Substitutions in a nanobody directed at an Actinomycetes UspA domain-containing protein

Target, the UspA domain-containing protein or one domain of it: MNGAFESTVERFGPPRHHTGRAILAGVDGSDTAMRAAAFAFGMARREGGRLIVAFVCRPSLGPAVAATVELDTAARLYEELREQIRAAAEELEVPVSFLKTFGDPYTALRDTADRSQVDTVVVGASQQAGHRFAGSVATKLIRTGHWPVLVVP

Starting nanobody (VHH): QVQLVESGGGLVQPGGSLRLSCAASGFTFRLYSFNWVRQPPGKGLEWVSGINAWDGRTVYADSVEGRFTIIRDNDKKMVYLQMTSLKTEDTAVYYCAKDVSLLIGPKRPRRIHEGQGTQVTVSS

Here is the predicted structure of the unmutated complex.
């Protein structure tokens, strides 16, 4: 990541416990990604683990006007997701690292999972209408073979 | 400008059925949990039911479990409360409330967002 696309990390919930499992979930506001995130929160809570939630913004390749609109929409979605993740972390008493990053979703999730040495990656199942984390991202993570991958329907 | 508009209330006899609706706008609907809350005549607010944003899990107050069903439709941005086997004790103004919490269960009602509510009267 470099300047204009520098990722940010915020921490919510209680202080991280040393011995817990680390779980990564990717979110984009779609129903299937959010179901996957809810599953990941439940798993982290039950196991006394910690959760990394990654929001991956894809750069626009279209006209400059379209790219500006897409960035504004992503910023609004990010803020709503941030508040939902913060509230969930506090209410469930789960340590959460919330990551905003840019680029290819598979690459971002792979690199985050490797850097954080996660025990499990949780992703939503593909739906043909509008879900970018499902399908090819899950398949690529499974083929990479570095972590167990849970695909939540 | 968050808006929640309740409808579908009315006068019904004991044992009857009603379906309440809540139309939502002004926010990213699928990200939020929703609750139904009611205010019986001369009483404070009482939580009825909730539906979780992310996994769709539902919870109910003991007094309505088995009789009421909460439903969400993310495509239509609607929340419903299907009520059956209605009792006179169910008489109240019913409100739809948006919530950021993943934990859904018996809670004290904190606030009623934007709606006027819909009156349900169960009477012979």
């Amino acid at each position: 990541m470099n300047g204009a696309f520098e990722s940010t990390v915020e921490r919510f919930g209680p202080p991280r416990h040393h011995t817990g499992r680390a779980i990564l979930a990717g979110v984009d506001g779609s129903d299937t990604a959010m179901r996957a995130a809810a599953f990941a929160f439940g798993m982290a809570r039950r196991e006394g683990g910690r959760l990394i939630v990654a929001f991956v913004c894809r750069p626009s390749l279209g006209p400059a006007v379209a790219a500006t609109v897409e960035l504004d929409t992503a910023a609004r979605l990010y803020e709503e997701l941030r508040e939902q993740i913060r509230a969930a972390a506090e209410e469930l008493e789960v340590p959460v690292s919330f990551l905003k990053t840019f680029g290819d979703p598979y690459t971002a999730l792979r690199d985050t999972a490797d850097r954080s040495q996660v025990d499990t990656v949780v992703v939503g199942a593909s739906q043909q209408a509008g879900h970018r984390f499902a399908g090819s991202v899950a398949t690529k993570l499974i083929r990479t073979g570095h972590w167990p991958v849970l695909v939540v329907p | 400008q968050v808006q929640l508009v309740e409808s579908g209330g009315g006068l019904v006899q004991p044992g009857g059925s009603l379906r309440l609706s809540c139309a939502a706008s002004g926010f990213t609907f699928r990200l939020y949990s929703f609750n139904w809350v009611r205010q019986p005549p001369g009483k404070g607010l009482e939580w009825v039911s909730g539906i979780n944003a992310w996994d769709g899990r539902t919870v109910y107050a003991d007094s309505v479990e088995g009789r009421f069903t909460i439903i969400r439709d993310n495509d239509k941005k609607m929340v419903y409360l299907q009520m059956t086997s209605l009792k006179t004790e169910d008489t109240a103004v019913y409100y739809c409330a948006k919530d950021v919490s993943l934990l859904i269960g018996p809670k004290r009602p904190r606030r009623i967002h934007e709606g006027q509510g819909t009156q349900v009267t169960v009477s012979s």

The site comprised two helical stretches of the target and the loop residue Gly29. Its hydrophobic surface, including Met34, Ala38, Phe41, Leu81, Ile85 and Ala88, was bordered by the polar Asp31, Glu80, Gln84 and Glu91. Residues are numbered sequentially along each chain, not by an antibody scheme, and all substitutions were in the binder. All structures and effects on binding described here were predicted by a model, not measured in a laboratory. Each step was compared with the incumbent, the best design up to that point.

1. R30S/S101N/L103Y replaced Arg30, which hydrogen-bonded to the target's Gly29 backbone and formed a salt bridge with Asp31, along with two residues touching target Glu91. The variant ranked worse than the starting design and was dropped. It could not be placed reliably on the target, so the cause remained open.

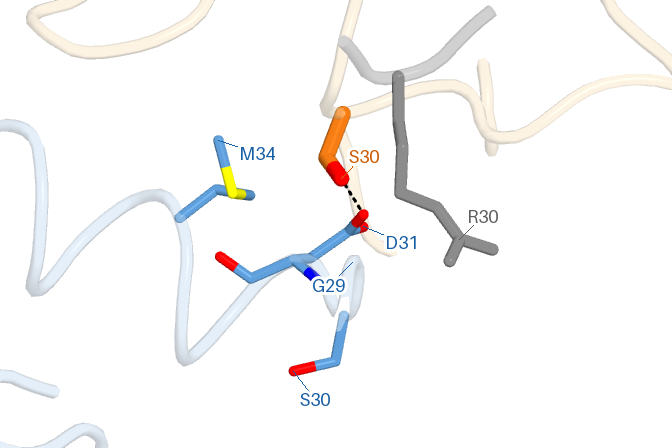
R30S near target Gly29, Ser30 and Asp31, with the old side chain gray, the new one orange and target residues blue. Only one of the repeated predictions is pictured each time, with dashes for its possible hydrogen bonds; the text goes by what most predictions agree on, which may be fewer bonds.

2. L31I/W54Y/L102F altered three hydrophobic contacts: Leu31 lay against target Met34, Glu80 and Leu81, Trp54 spanned both helices, and Leu102 touched only Ala88. The combination came out ahead in the prediction and became the incumbent. Ile31 reached target Leu77, Tyr54 retreated to Met34 and Arg35, and Phe102 covered Met34, Ala38, Phe41, Ile85 and Ala88. Phenylalanine apparently inherited the tryptophan's role, although no substitution could be credited separately. Binder Arg30 lost its salt bridge.

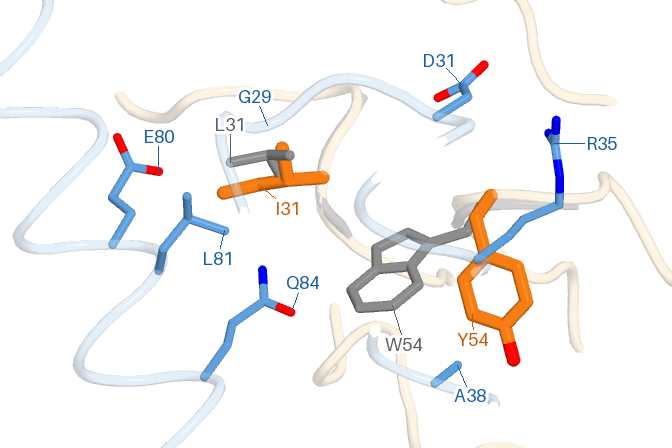
W54Y and L31I near target Arg35, Ala38, Glu80 and Gln84, with the old binder overlaid on the new pose.

3. Before G26E/L103Y/R110N, Gly26 grazed target Arg76, Leu103 rested on Ala88 and Leu92, and Arg110 had no regular partner. The step was computed to be strongly unfavorable and was discarded. No dependable pose emerged. L103Y had also featured in step 1, hinting that a bulky, hydroxyl-bearing ring fitted poorly there.

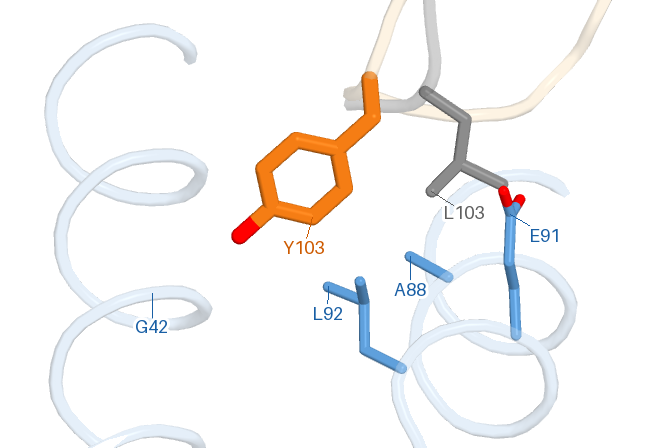
L103Y beside target Ala88, Glu91 and Leu92.

4. N52R changed an asparagine with no persistent target contact. This single substitution ranked far better and was carried forward. Arg52 also lacked a stable partner, but binder Arg30 regained its salt bridge to target Asp31, while Tyr54 lost its backbone hydrogen bond to target Arg35. An indirect effect on the binding loops was plausible, though the contacts did not explain so large a gain.

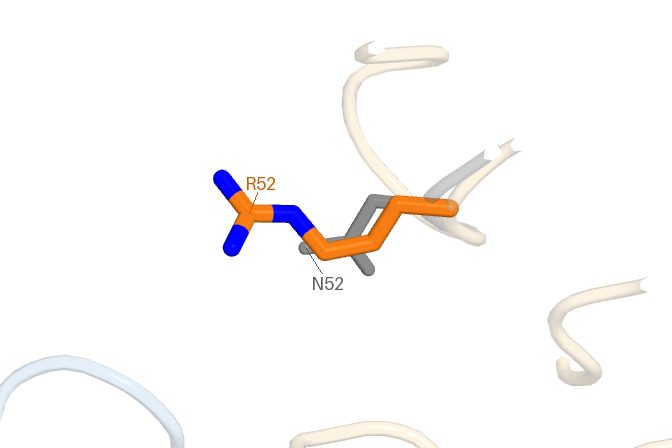
N52R, with no target residue near enough to be drawn.

5. K107R exchanged one basic residue for another at a position that did not engage the target. The prediction was essentially unchanged, and Lys107 was retained. Arginine likewise found no lasting contact, consistent with a conservative change outside the interface.

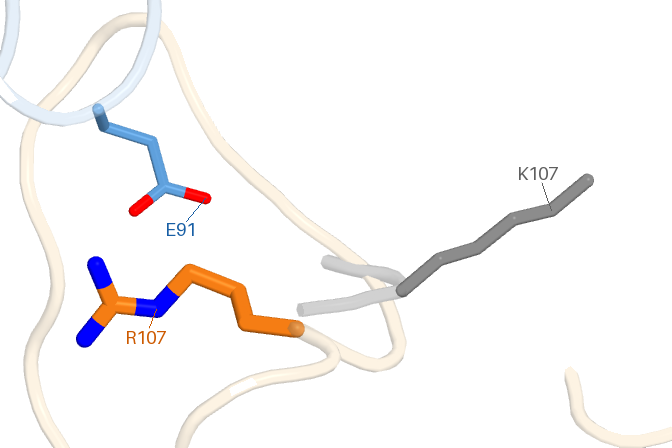
K107R and target Glu91, with the old binder overlaid on the new pose.

6. I31L/I112D replaced Ile31, which lay against target Gly29, Leu77 and Leu81, and the noncontacting Ile112. The pair came out far behind in the prediction and was rejected. Leu31 kept the backbone hydrogen bond to target Gln84 but lost Leu77, and Asp112 made no stable contact. Either altered side-chain branching or the new charge could have been responsible.

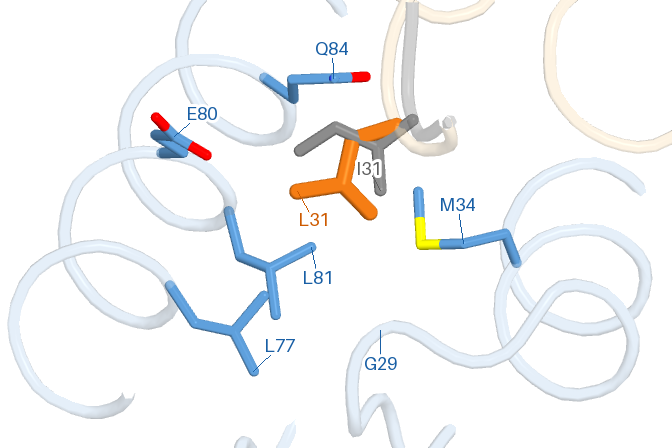
I31L among target Gly29, Leu77, Leu81 and Gln84.

7. I31S/L103K changed the same isoleucine together with Leu103, then seated on target Ala38, Phe41 and Ala88. It was expected to reduce affinity sharply, and the incumbent stood. Ser31 only brushed target Gln84, Lys103 formed a salt bridge with Glu91, and the binder shifted, losing hydrogen bonds from its Thr28 and Tyr32 to target Glu80. The new ion pair seemingly could not compensate for lost hydrophobic packing.

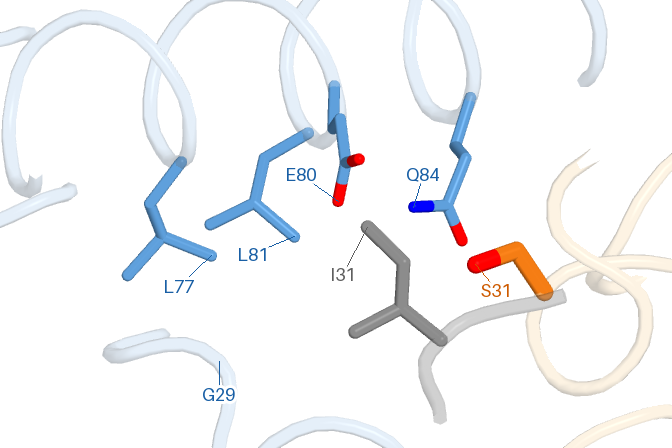
I31S with target Leu77, Glu80, Leu81 and Gln84.

8. I31L/F102L/I104L involved Ile31 again, Phe102, which bridged the target helices from Met34 and Phe41 to Gln84 and Ile85, and Ile104, which touched target Glu91. The variant ranked worse and was set aside. Leu102 lost target Ala37, Gln84 and Ile85 while gaining Ala88, Leu31 traded Leu81 for Glu80, and Leu104 disengaged. Leucine may have filled the space between the helices less completely than an aromatic ring.

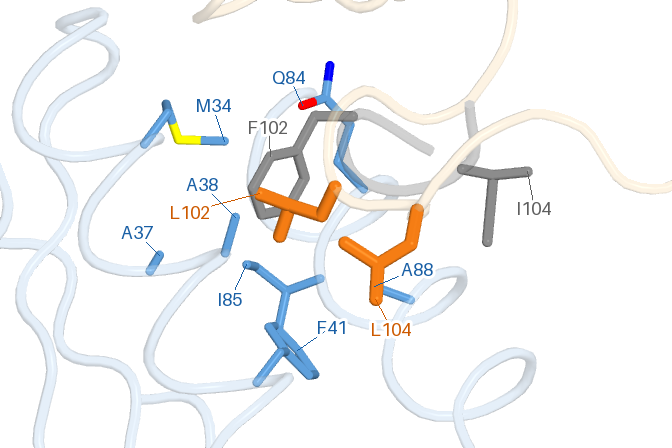
F102L and I104L with target Met34, Phe41, Ile85 and Ala88.

9. I112E placed an acidic side chain where isoleucine had made no sustained contact. It was computed to be about neutral and was not adopted. Glu112 stayed unengaged, and binder Arg30 lost its salt bridge, suggesting that this bridge was dispensable. Tolerance of the charge cast suspicion on I31L in step 6, although aspartate and glutamate need not behave alike.

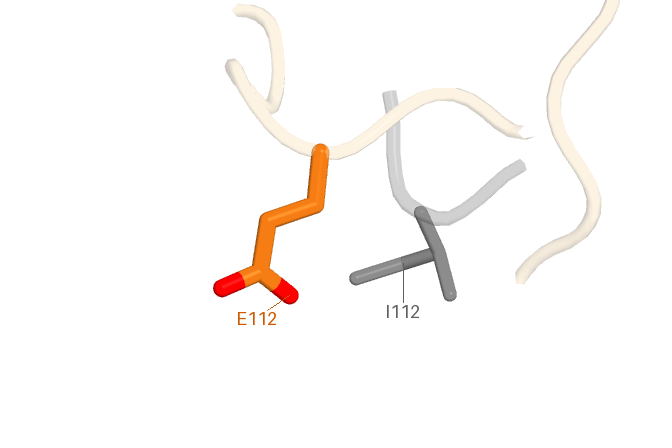
I112E, with no target residue within drawing distance.

10. Y54Q/V100N/F102V replaced Tyr54, which covered target Asp31, Met34, Arg35 and Ala38, Val100, which skimmed Gln84 and Ala87, and the bridging Phe102. The result ranked far worse and was discarded. Asn100 hydrogen-bonded to the target's Gln84 backbone, but Gln54 retained only Met34 and Arg35, and Val102 only Ala38 and Phe41. Removing two aromatic rings probably left much of the hydrophobic surface uncovered.

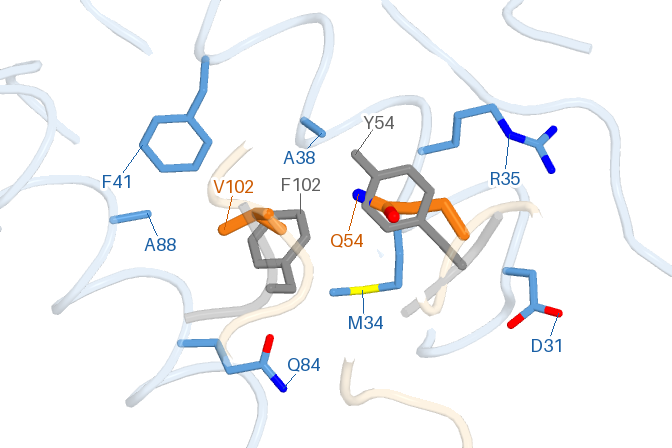
F102V and Y54Q with target Met34, Arg35, Ala38 and Phe41.

11. R30L/F102Y altered the arginine that engaged target Gly29 and Asp31 and the phenylalanine between the helices. The prediction put it far behind the incumbent, which was kept. The complex had no reliable arrangement. Burying a hydroxyl among nonpolar residues may have been costly, as may losing the arginine's hydrogen bond.

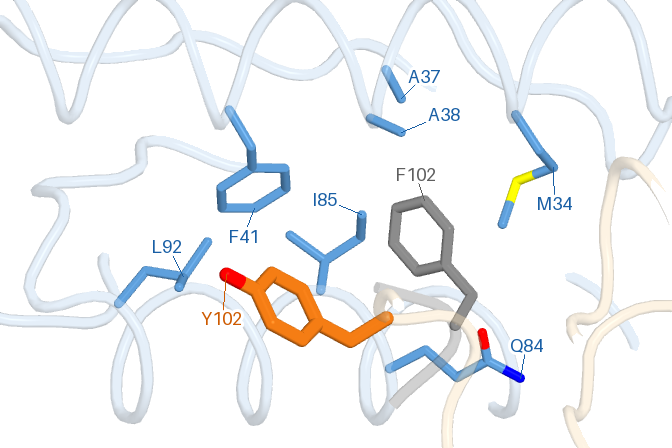
F102Y overlaid on the earlier design's pose, among target Met34, Ala37, Phe41 and Ile85.

12. S33P/I112E changed two residues without consistent target contacts. The step was computed to be favorable and gave the new incumbent. Neither new residue engaged the target, but binder Phe102 gained contact with target Leu81. Because I112E alone had been neutral, proline was the likelier contributor, perhaps by stiffening the backbone beside binder Ile31 and Tyr32.

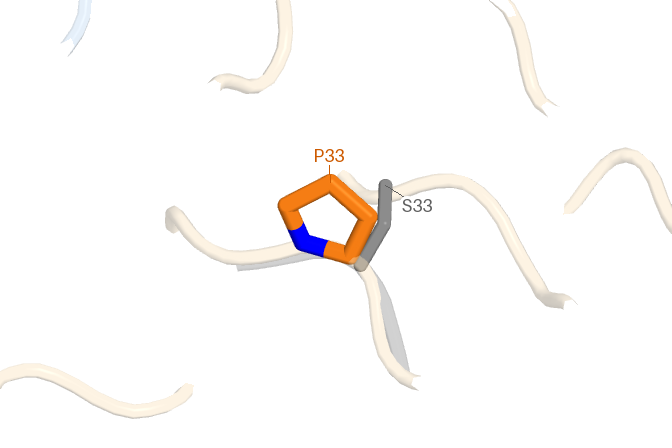
S33P, with no target residue close enough to show.

13. In I31T/S101Q, the outgoing Ile31 had touched target Met34, Leu77, Glu80, Leu81 and Gln84, and Ser101 had hydrogen-bonded to the Gln84 backbone. A large reduction in affinity was expected, and the variant was dropped. Its placement was uncertain, but threonine may have been too polar for the patch, or glutamine too long for the serine's position.

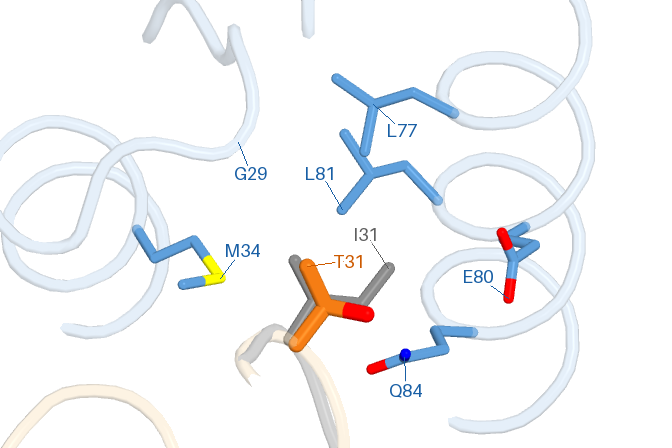
I31T overlaid on the earlier design's pose, near target Met34, Leu77 and Leu81.

14. I31L/R57Y/S101N changed those two positions and the noncontacting Arg57. It ranked far worse, leaving the incumbent in place. Leu31 preserved most contacts, Asn101 kept the hydrogen bond to target Gln84, Tyr57 found no partner, and Phe102 lost target Ala37. These modest differences did not account for the size of the decline.

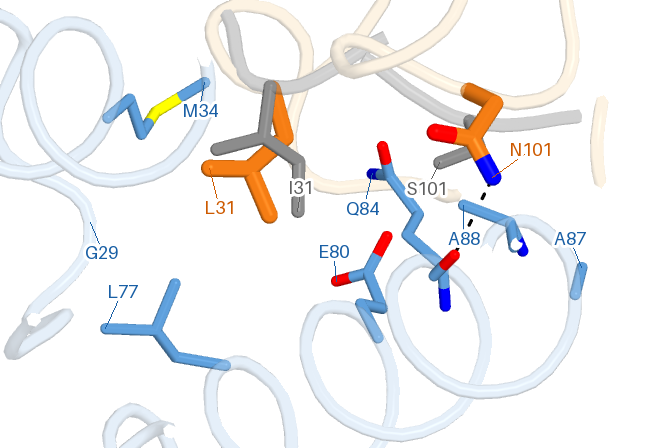
I31L and S101N with target Leu77, Glu80, Gln84 and Ala88.

15. I31L/S101N/I104F again replaced Ile31 and Ser101, now with Ile104, which rested on target Ala88. This combination was computed to be highly unfavorable and was rejected. Asn101 lacked the hydrogen bond to target Gln84, Phe104 disengaged, and Phe102 exchanged target Leu81 for Phe41, Ile85 and Ala88. Their loop may have been reseated, though Leu31 also lost target Met34.

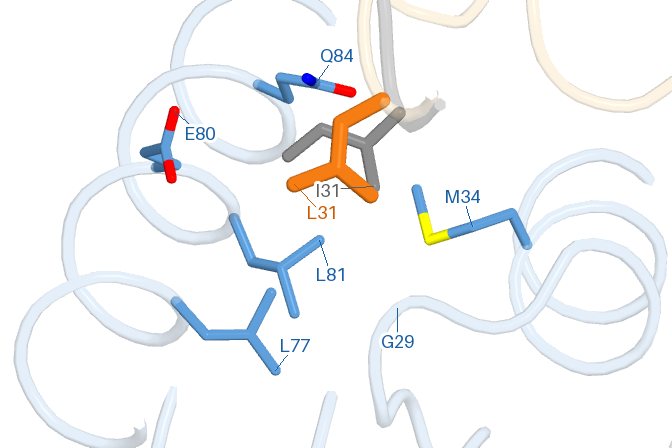
I31L beside target Gly29, Met34, Leu77 and Leu81.

16. R30S/Y32S replaced Arg30, hydrogen-bonded to the target's Gly29 backbone, and Tyr32, which hydrogen-bonded to target Glu80 and lay against Gln84. The variant came out far behind in the prediction and was not kept. No trustworthy pose was obtained. Serine was probably too short to maintain one or both interactions.

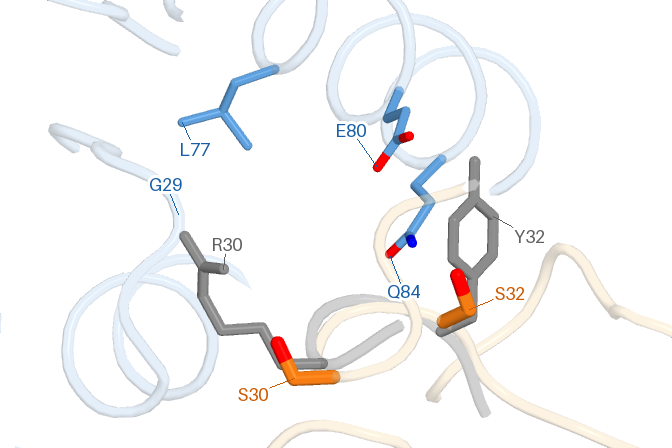
R30S and Y32S with target Gly29, Glu80 and Gln84.

The best design was that of step 12. It carried L31I/S33P/N52R/W54Y/L102F/I112E, ranked far better than the starting nanobody and had a confidently predicted interface.

Final sequence: QVQLVESGGGLVQPGGSLRLSCAASGFTFRIYPFNWVRQPPGKGLEWVSGIRAYDGRTVYADSVEGRFTIIRDNDKKMVYLQMTSLKTEDTAVYYCAKDVSFLIGPKRPRREHEGQGTQVTVSS

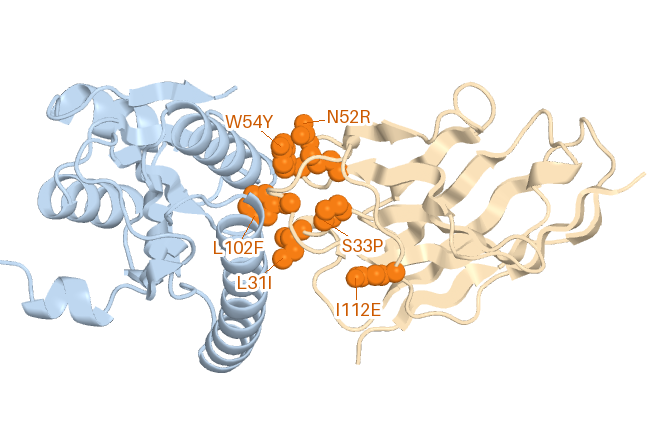
The whole final complex, with the target pale blue, the binder pale orange and side chains differing from the start as orange spheres.

Overall, the predictions favored a hydrophobic center on the binder: isoleucine at 31 against target Met34, Leu77 and Leu81, phenylalanine at 102 between the helices, and leucine at 103 on target Ala38, Phe41, Ile85 and Ala88, flanked by Tyr54 over target Met34 and Arg35. Around it they favored hydrogen bonds from binder Thr28 and Tyr32 to target Glu80, from Arg30 to the Gly29 backbone, and from a small Ser101 to the Gln84 backbone. Binder Arg108 and Arg110 paired with target Glu91, while Arg52 and probably Pro33 helped without direct contact. The predictions disfavored leucine or polar residues at 31, smaller or hydroxylated residues at 102, tyrosine or lysine at 103, longer side chains at 101, and replacement of Arg30 or Tyr32, although each of these was tested only alongside other substitutions.